Reading the interface of a riboflavin kinase minibinder

The starting design is a 64-residue minibinder that rests its second and third helices, and the loop between them, against riboflavin kinase.

Target sequence: MKSLPYFCRGEVIRGFGRGSKELGIPTANFSDSVVDNLPPDISTGIYYGWACVGNGDVYKMVMSIGWNPYYKNSKKSMETHVIHKFKEDFYGEILSVVMVGYIRPERTFNSIEALIAAINSDIEEAKVKLELPEHLKLRDDNFFKSAPSSSLPLTTATTTTNIASTSQMILNGH

Starting binder: LKKYLLGKITEEDLSILDEEDQKVFRELAEQYGGFSAEFFASQVRRLIRAKEREREERERERER

Structure prediction before any mutation:
């Protein structure tokens, strides 16, 4: 794809954050504004690349780009699996990603075991391909070194009063 | 029970899957938390939705 490697960042959100009574597909790690900026040549499918949460370390990732079932105009979704075990959730942090390559189109599966096997295969492909020198150098790209911290100090509970709109996300945290 | 709500997948949602898939999902939910669990739950939910659509399509064809 001509647009790869593709650099983007945005706030990490819990899927719908609202729950899904109709069993919709609730999770997009990026907001619609990030998704709307995707180049048109970046198709649906599974991708590999680099990801950084906040000002942390850069890790390998896989990303699923699919169609959002709640939009008639077929808006895409971007859901990222960072290949690292974090001690805590990162909702409200900035996720910075570099999409490096394409793995496969999305598939349907007859079982969860088949789905998990496919995802594990994608993870192994990502691990191998990201060690290629031309891909590995992107881990050290200045894009990750200049990742923005929160624009306001959000380390205290009172900071949510000026961002009362964001406190609804906290309200729904269980 | 709390693990079955990971990524907002409920016991009712799981009942759409056969017993083996339910067992595999419960094992998956024990392994993952936080950001990664949301990714896997999303993929599982797409599978569940596909199976529901197949059931709904069969019902529409039967009624017509």
């Amino acid at each position: 794809m001509k647009s790869l490697p593709y650099f983007c960042r945005g706030e990490v959100i819990r899927g719908f954050g609202r729950g899904s009574k109709e069993l919709g597909i609730p999770t997009a790690n990026f907001s619609d504004s990030v998704v709307d900026n995707l180049p048109p040549d970046i198709s649906t499918g599974i991708y590999y690349g680099w990801a950084c949460v906040g000002n942390g370390d850069v890790y390998k990732m896989v990303m699923s780009i699919g169609w959002n079932p709640y939009y008639k105009n077929s808006k895409k979704s971007m859901e990222t699996h960072v290949i690292h075990k974090f001690k805590e959730d990162f909702y409200g942090e900035i996720l910075s990603v570099v999409m490096v390559g394409y793995i496969r189109p999305e598939r349907t599966f007859n079982s969860i075991e088949a789905l998990i096997a496919a995802i594990n295969s994608d993870i192994e492909e990502a691990k191998v391909k990201l060690e290629l020198p031309e891909h590995l150098k992107l881990r050290d790209d200045n894009f990750f070194k200049s990742a923005p911290s929160s624009s306001l100090p959000l380390t205290t509970a009172t900071t949510t009063t000026n961002i009362a709109s964001t406190s609804q996300m906290i309200l729904n945290g269980h | 029970l709390k693990k079955y709500l990971l990524g907002k997948i409920t016991e009712e949602d799981l009942s759409i899957l056969d017993e083996e898939d339910q067992k595999v999902f419960r094992e998956l939910a024990e392994q993952y938390g936080g950001f990664s669990a949301e990714f896997f739950a999303s993929q599982v939910r797409r599978l569940i939705r596909a199976k529901e659509r197949e059931r709904e399509e069969r019902e529409r064809e039967r009624e017509r």

The binder's second helix lies along the target helix bearing I112 and I116. Its third helix spans that helix and the strands carrying target S64, E79 and H81, while binder F35 reaches from the loop to target V12 and V82. All structures and outcomes here are computed, so experiments might show something different. Each trial alters the incumbent, the best design so far.

Trial 1. Are Q43H, R46S and E52W a good idea or a bad idea for binding?

Prediction: A bad idea; binding drops. In the incumbent, Q43 hydrogen-bonds to target S64 and R46 pairs with target E79, while E52 has no lasting partner. Losing those polar links may be the cost, but the variant cannot be placed reliably.

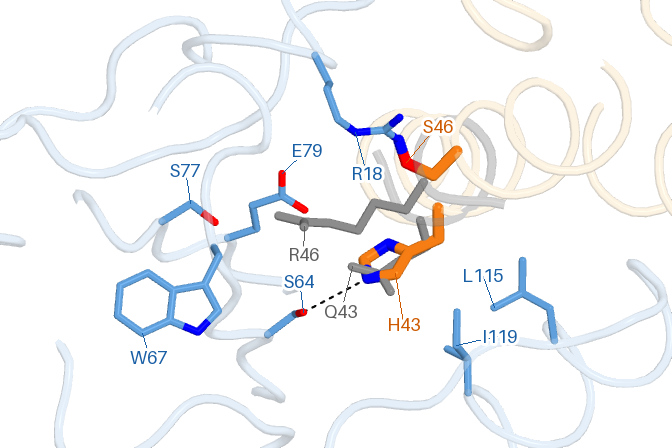
Q43H and R46S with target S64, S77 and E79, showing old side chains in gray, new ones in orange and target residues in blue. These views use one predicted model apiece and draw its polar contacts as dashes; a bond that most other predictions lack is treated as absent in the text.

Trial 2. Does the variant with R46H, R49W and K51S bind more strongly?

Prediction: No, it appears weaker, and its position is uncertain. Histidine is shorter than arginine and mostly neutral, so it probably cannot keep R46's salt bridge to target E79. Binder K51, which bonded to the backbone of target N110, is also gone.

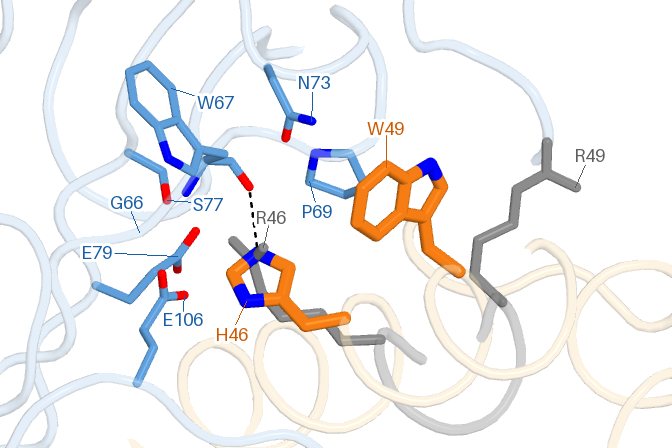
R46H and R49W with target W67, S77 and E79.

Trial 3. Better, worse or a tie: how do D13Y and E38Y fare?

Prediction: Worse. Binder D13 had no stable contact, and E38 only grazed target T27 and Y91. No dependable arrangement emerges with the tyrosines, leaving the loss unexplained.

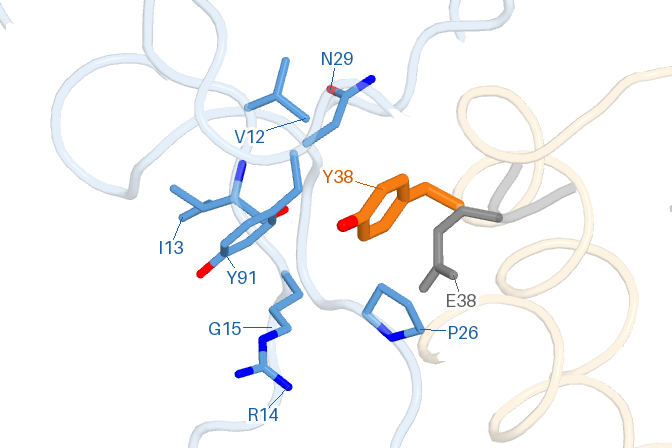
E38Y with target G15, N29 and Y91.

Trial 4. Does binding survive D13S and E52Q intact?

Prediction: Yes, about unchanged, and the incumbent stays. Neither position engages the target before or after, which may be why their charges seem dispensable. Binder R46 trades target S77 and E79 for a salt bridge with E106.

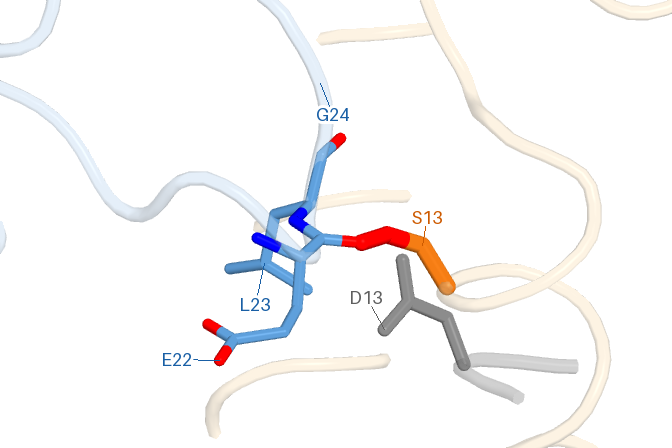
D13S with target E22, L23 and G24.

Trial 5. Is combining E38F, F39L and K51R a good move or a bad one?

Prediction: A bad one; binding falls, with no clear placement. Binder F39 lay against target S64, T80, H81 and I119, a site leucine may fill less well, though the other substitutions could share the blame.

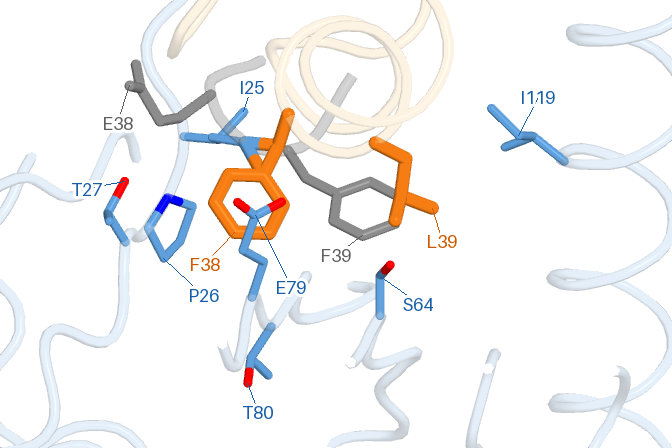
E38F and F39L with target T27, S64, T80 and I119.

Trial 6. Do V24A and S42F strengthen binding?

Prediction: Yes, they appear to, and both carry forward. Binder A24 keeps target I112 but lets go of E113. Where S42 hydrogen-bonded to target E79, the new ring lies against P26, N68 and E79, plausibly burying more surface. The binder shifts, bringing its Y32 to target H81 and its R46 to target E106, so the credit cannot be divided.

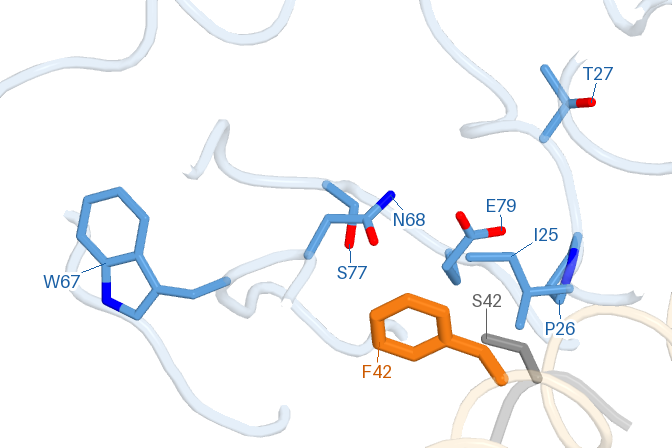
S42F with target P26, N68 and E79.

Trial 7. How would you tag K3R with K8I: better, worse or tie?

Prediction: Worse. Neither loop lysine held the target, and afterward only I8 brushes target Y70. The binder moves and its R46 regains target S77, none of which explains the decline.

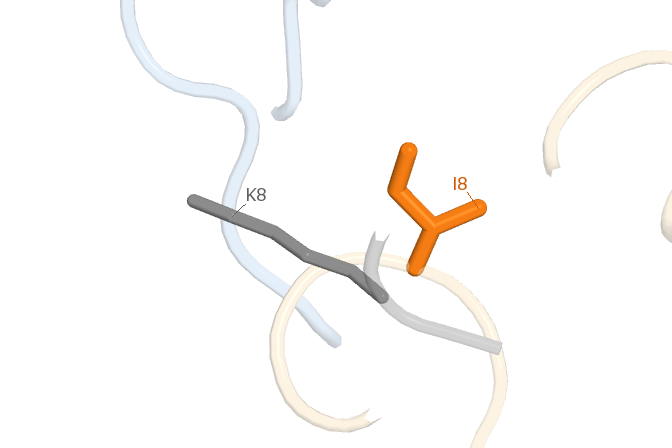
K8I, with the old binder laid onto the new pose and no target residue close enough to draw.

Trial 8. Does binding come through A24T and F40K intact?

Prediction: No, it weakens greatly, and no trustworthy pose remains. Binder A24 touched target I112, while F40 covered target H81 and I119. Putting a charge against that largely nonpolar patch is a likely cost, though threonine may contribute.

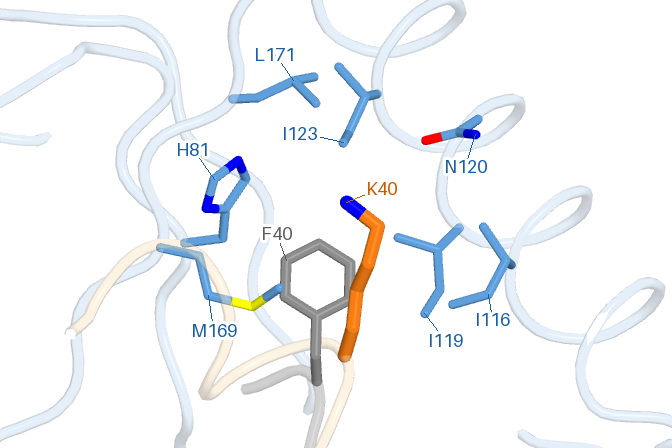
F40K with target H81, I116 and I119.

Trial 9. Are Y32M and A41L a good or a bad idea?

Prediction: Bad; affinity drops. Methionine loses the tyrosine's contact with target H81, perhaps because a flat ring suits histidine better. Binder L41, like the alanine, finds no partner, and F42 leaves target N68.

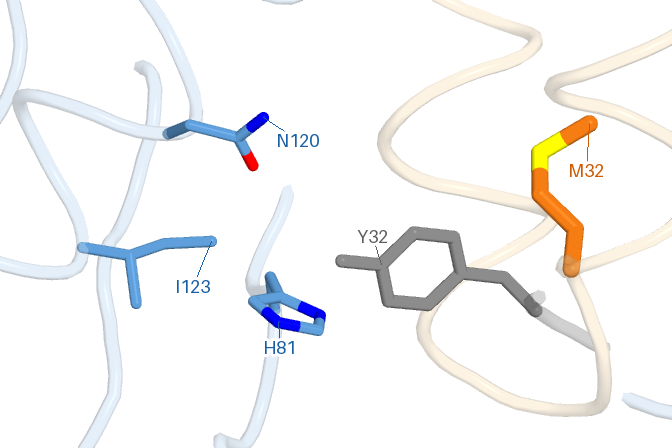
Y32M with target H81, N120 and I123.

Trial 10. Is binding tighter with F25L and G34N?

Prediction: No, it looks weaker. Binder position 25 still skims target I112, while position 34 exchanges faint contact with target D89 and Y91 for P26. Binder F35 loses target V12, suggesting that the loop may need glycine's flexibility.

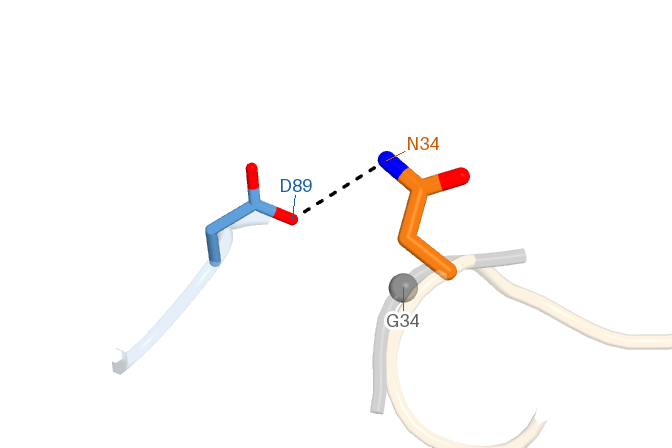
G34N with target D89.

Trial 11. Do K3R, R45L and L47F come out better, worse or tied?

Prediction: Better, and all three join the incumbent. Binder F47 keeps target F109, S111 and I112 and adds N110, so the larger ring may fit this surface more fully. Binder L45 stays on target Y70, and R3 remains unengaged. Binder R46 gains target G66 and S77, although K51 loses its hydrogen bond. No single substitution can claim the gain.

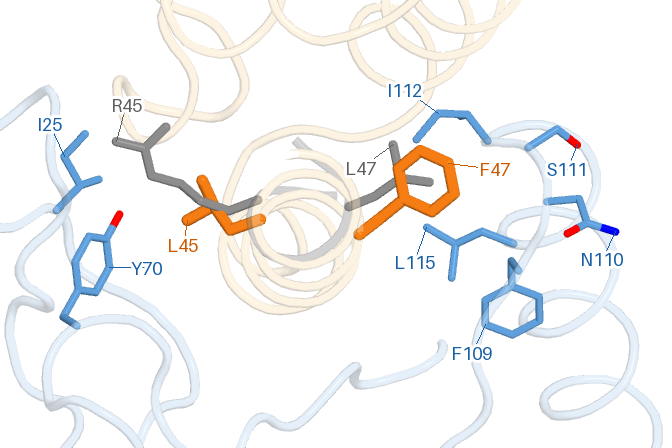
L47F and R45L with target Y70, F109, N110 and I112.

Trial 12. Does binding withstand K8S and D21Q?

Prediction: No, it weakens sharply, even though S8 gains a backbone hydrogen bond to target Y70. Binder D21 bonded to the backbone of target I112, at the start of a helix, where aspartate makes a natural cap. Glutamine loses that bond, and binder A24 and V44 also leave I112, suggesting a lost anchor.

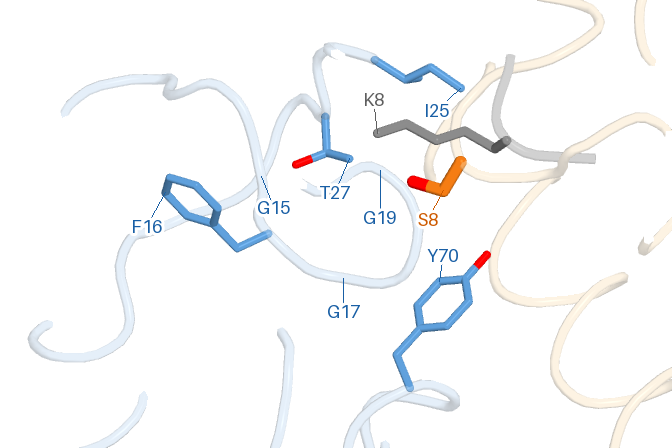
K8S with target F16, I25 and Y70.

Trial 13. Good idea or bad idea: L6G with K8I?

Prediction: Good; affinity rises, and both are kept. Binder position 6 stays off the target, I8 only grazes target F16 and Y70, and Q43 loses its bond to target S64. The contacts do not explain the gain. K8I also appeared in trial 7, so isoleucine is no dependable benefit.

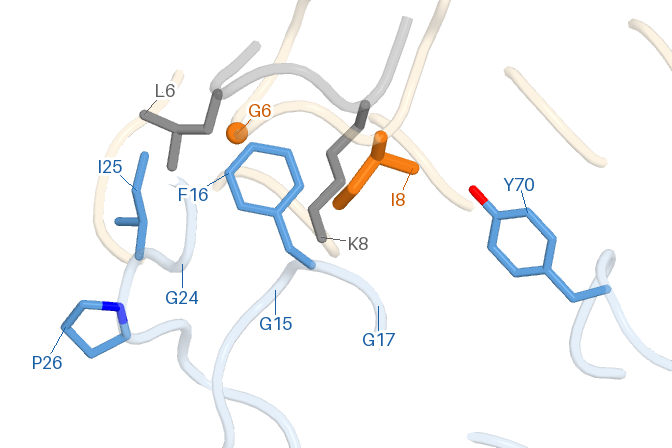
K8I and L6G with target F16, I25 and Y70.

Trial 14. Does the variant with F35Q and F40W hold the target more strongly?

Prediction: No, it appears comparable, so the incumbent stands. Binder Q35 leaves the hydrophobic site around target V12, V53 and V82 and bonds to the backbone of F86. Binder W40 keeps target I119 and exchanges H81 for I116, while Q43 regains target S64. Gains and losses may cancel.

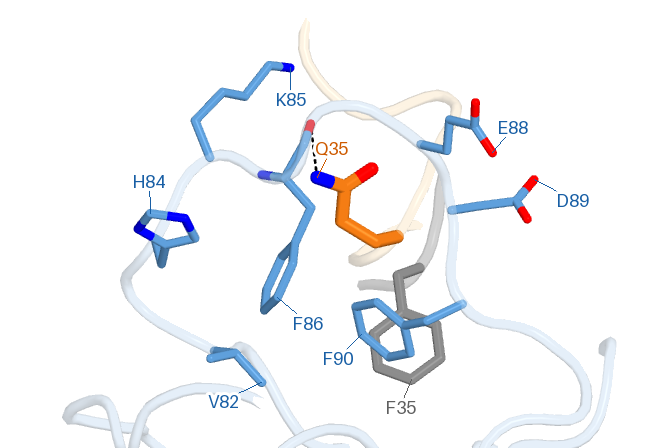
F35Q with target V82, F86 and E88.

Trial 15. Which label fits F35Q with S36A: better, worse or tie?

Prediction: Worse. Binder Q35 again turns to target F86. Alanine touches target F90 but lacks the hydroxyl that suited S36 to bonding with target H81 and the V82 backbone. Giving up both loop attachments, without W40, may cost too much.

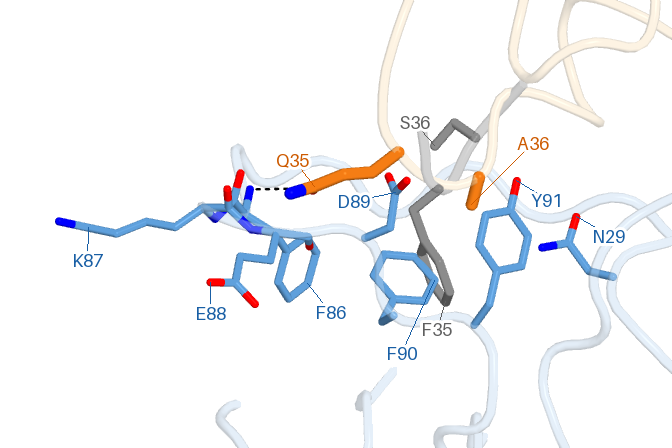
F35Q and S36A with target F86, E88 and F90.

Trial 16. Is binding preserved after I8K and E38D?

Prediction: Yes, at about the same level, and neither is adopted. Binder K8 settles against target F16 and bonds through its backbone to Y70. The shorter D38 keeps the hydrogen bond to target N29 and adds T27, so either acid seems acceptable.

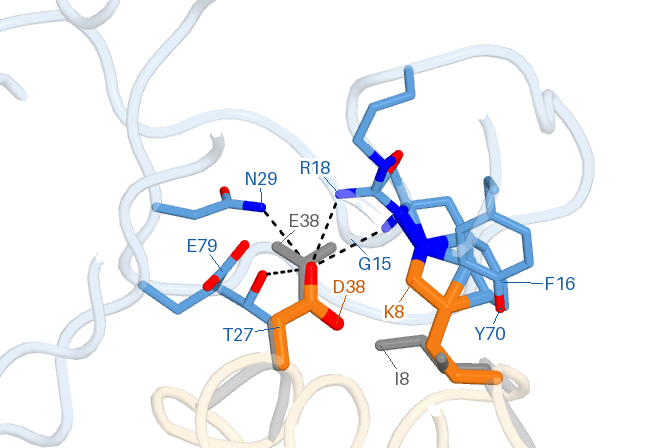
E38D and I8K with target F16, T27, N29 and Y70.

Trial 17. Are I8L and F40N good or bad for binding?

Prediction: Bad; binding drops steeply. Binder L8 reaches target I25, but N40 keeps only target I119 and loses H81. The binder shifts, pulling its F35 off target V12, V53 and V82. Together with trials 8 and 14, this suggests that position 40 needs nonpolar bulk.

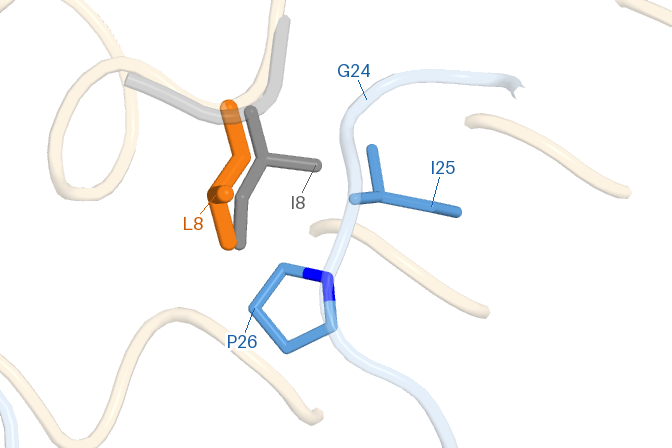
I8L with target G24, I25 and P26, the old binder laid onto the new pose.

The best design comes from trial 13 and carries K3R, L6G, K8I, V24A, S42F, R45L and L47F. It is predicted to bind far better than the start, with a confidently modelled interface.

Final binder: LKRYLGGIITEEDLSILDEEDQKAFRELAEQYGGFSAEFFAFQVLRFIRAKEREREERERERER

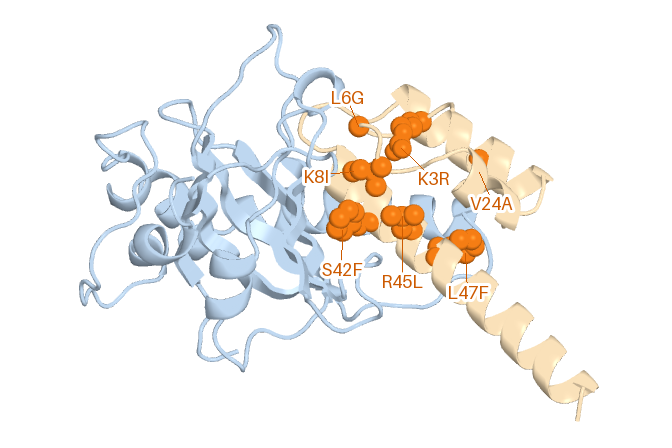
The final complex, with the target pale blue, the binder pale orange and side chains that differ from the start as orange spheres.

The predictions favor an aromatic binder face: F35 near target V12 and V82, F39 on the strands, Y32 on target H81, a large ring at 40 against target I119, F42 by target P69 and Y70, and F47 by target F109. Nonpolar binder L17, A24 and L28 cover target I112 and I116, and binder L45 rests on target Y70.

Around that face, they favor well-placed polar groups: binder D21 at the backbone of target I112, S36 at target H81, an acid at 38 near target N29, and R46 within reach of target E79. They disfavor lysine or asparagine at 40, glutamine at 21, shorter side chains at 46 and disturbing the loop at 32, 34 or 36. Because every trial combined substitutions, each of these preferences remains an inference.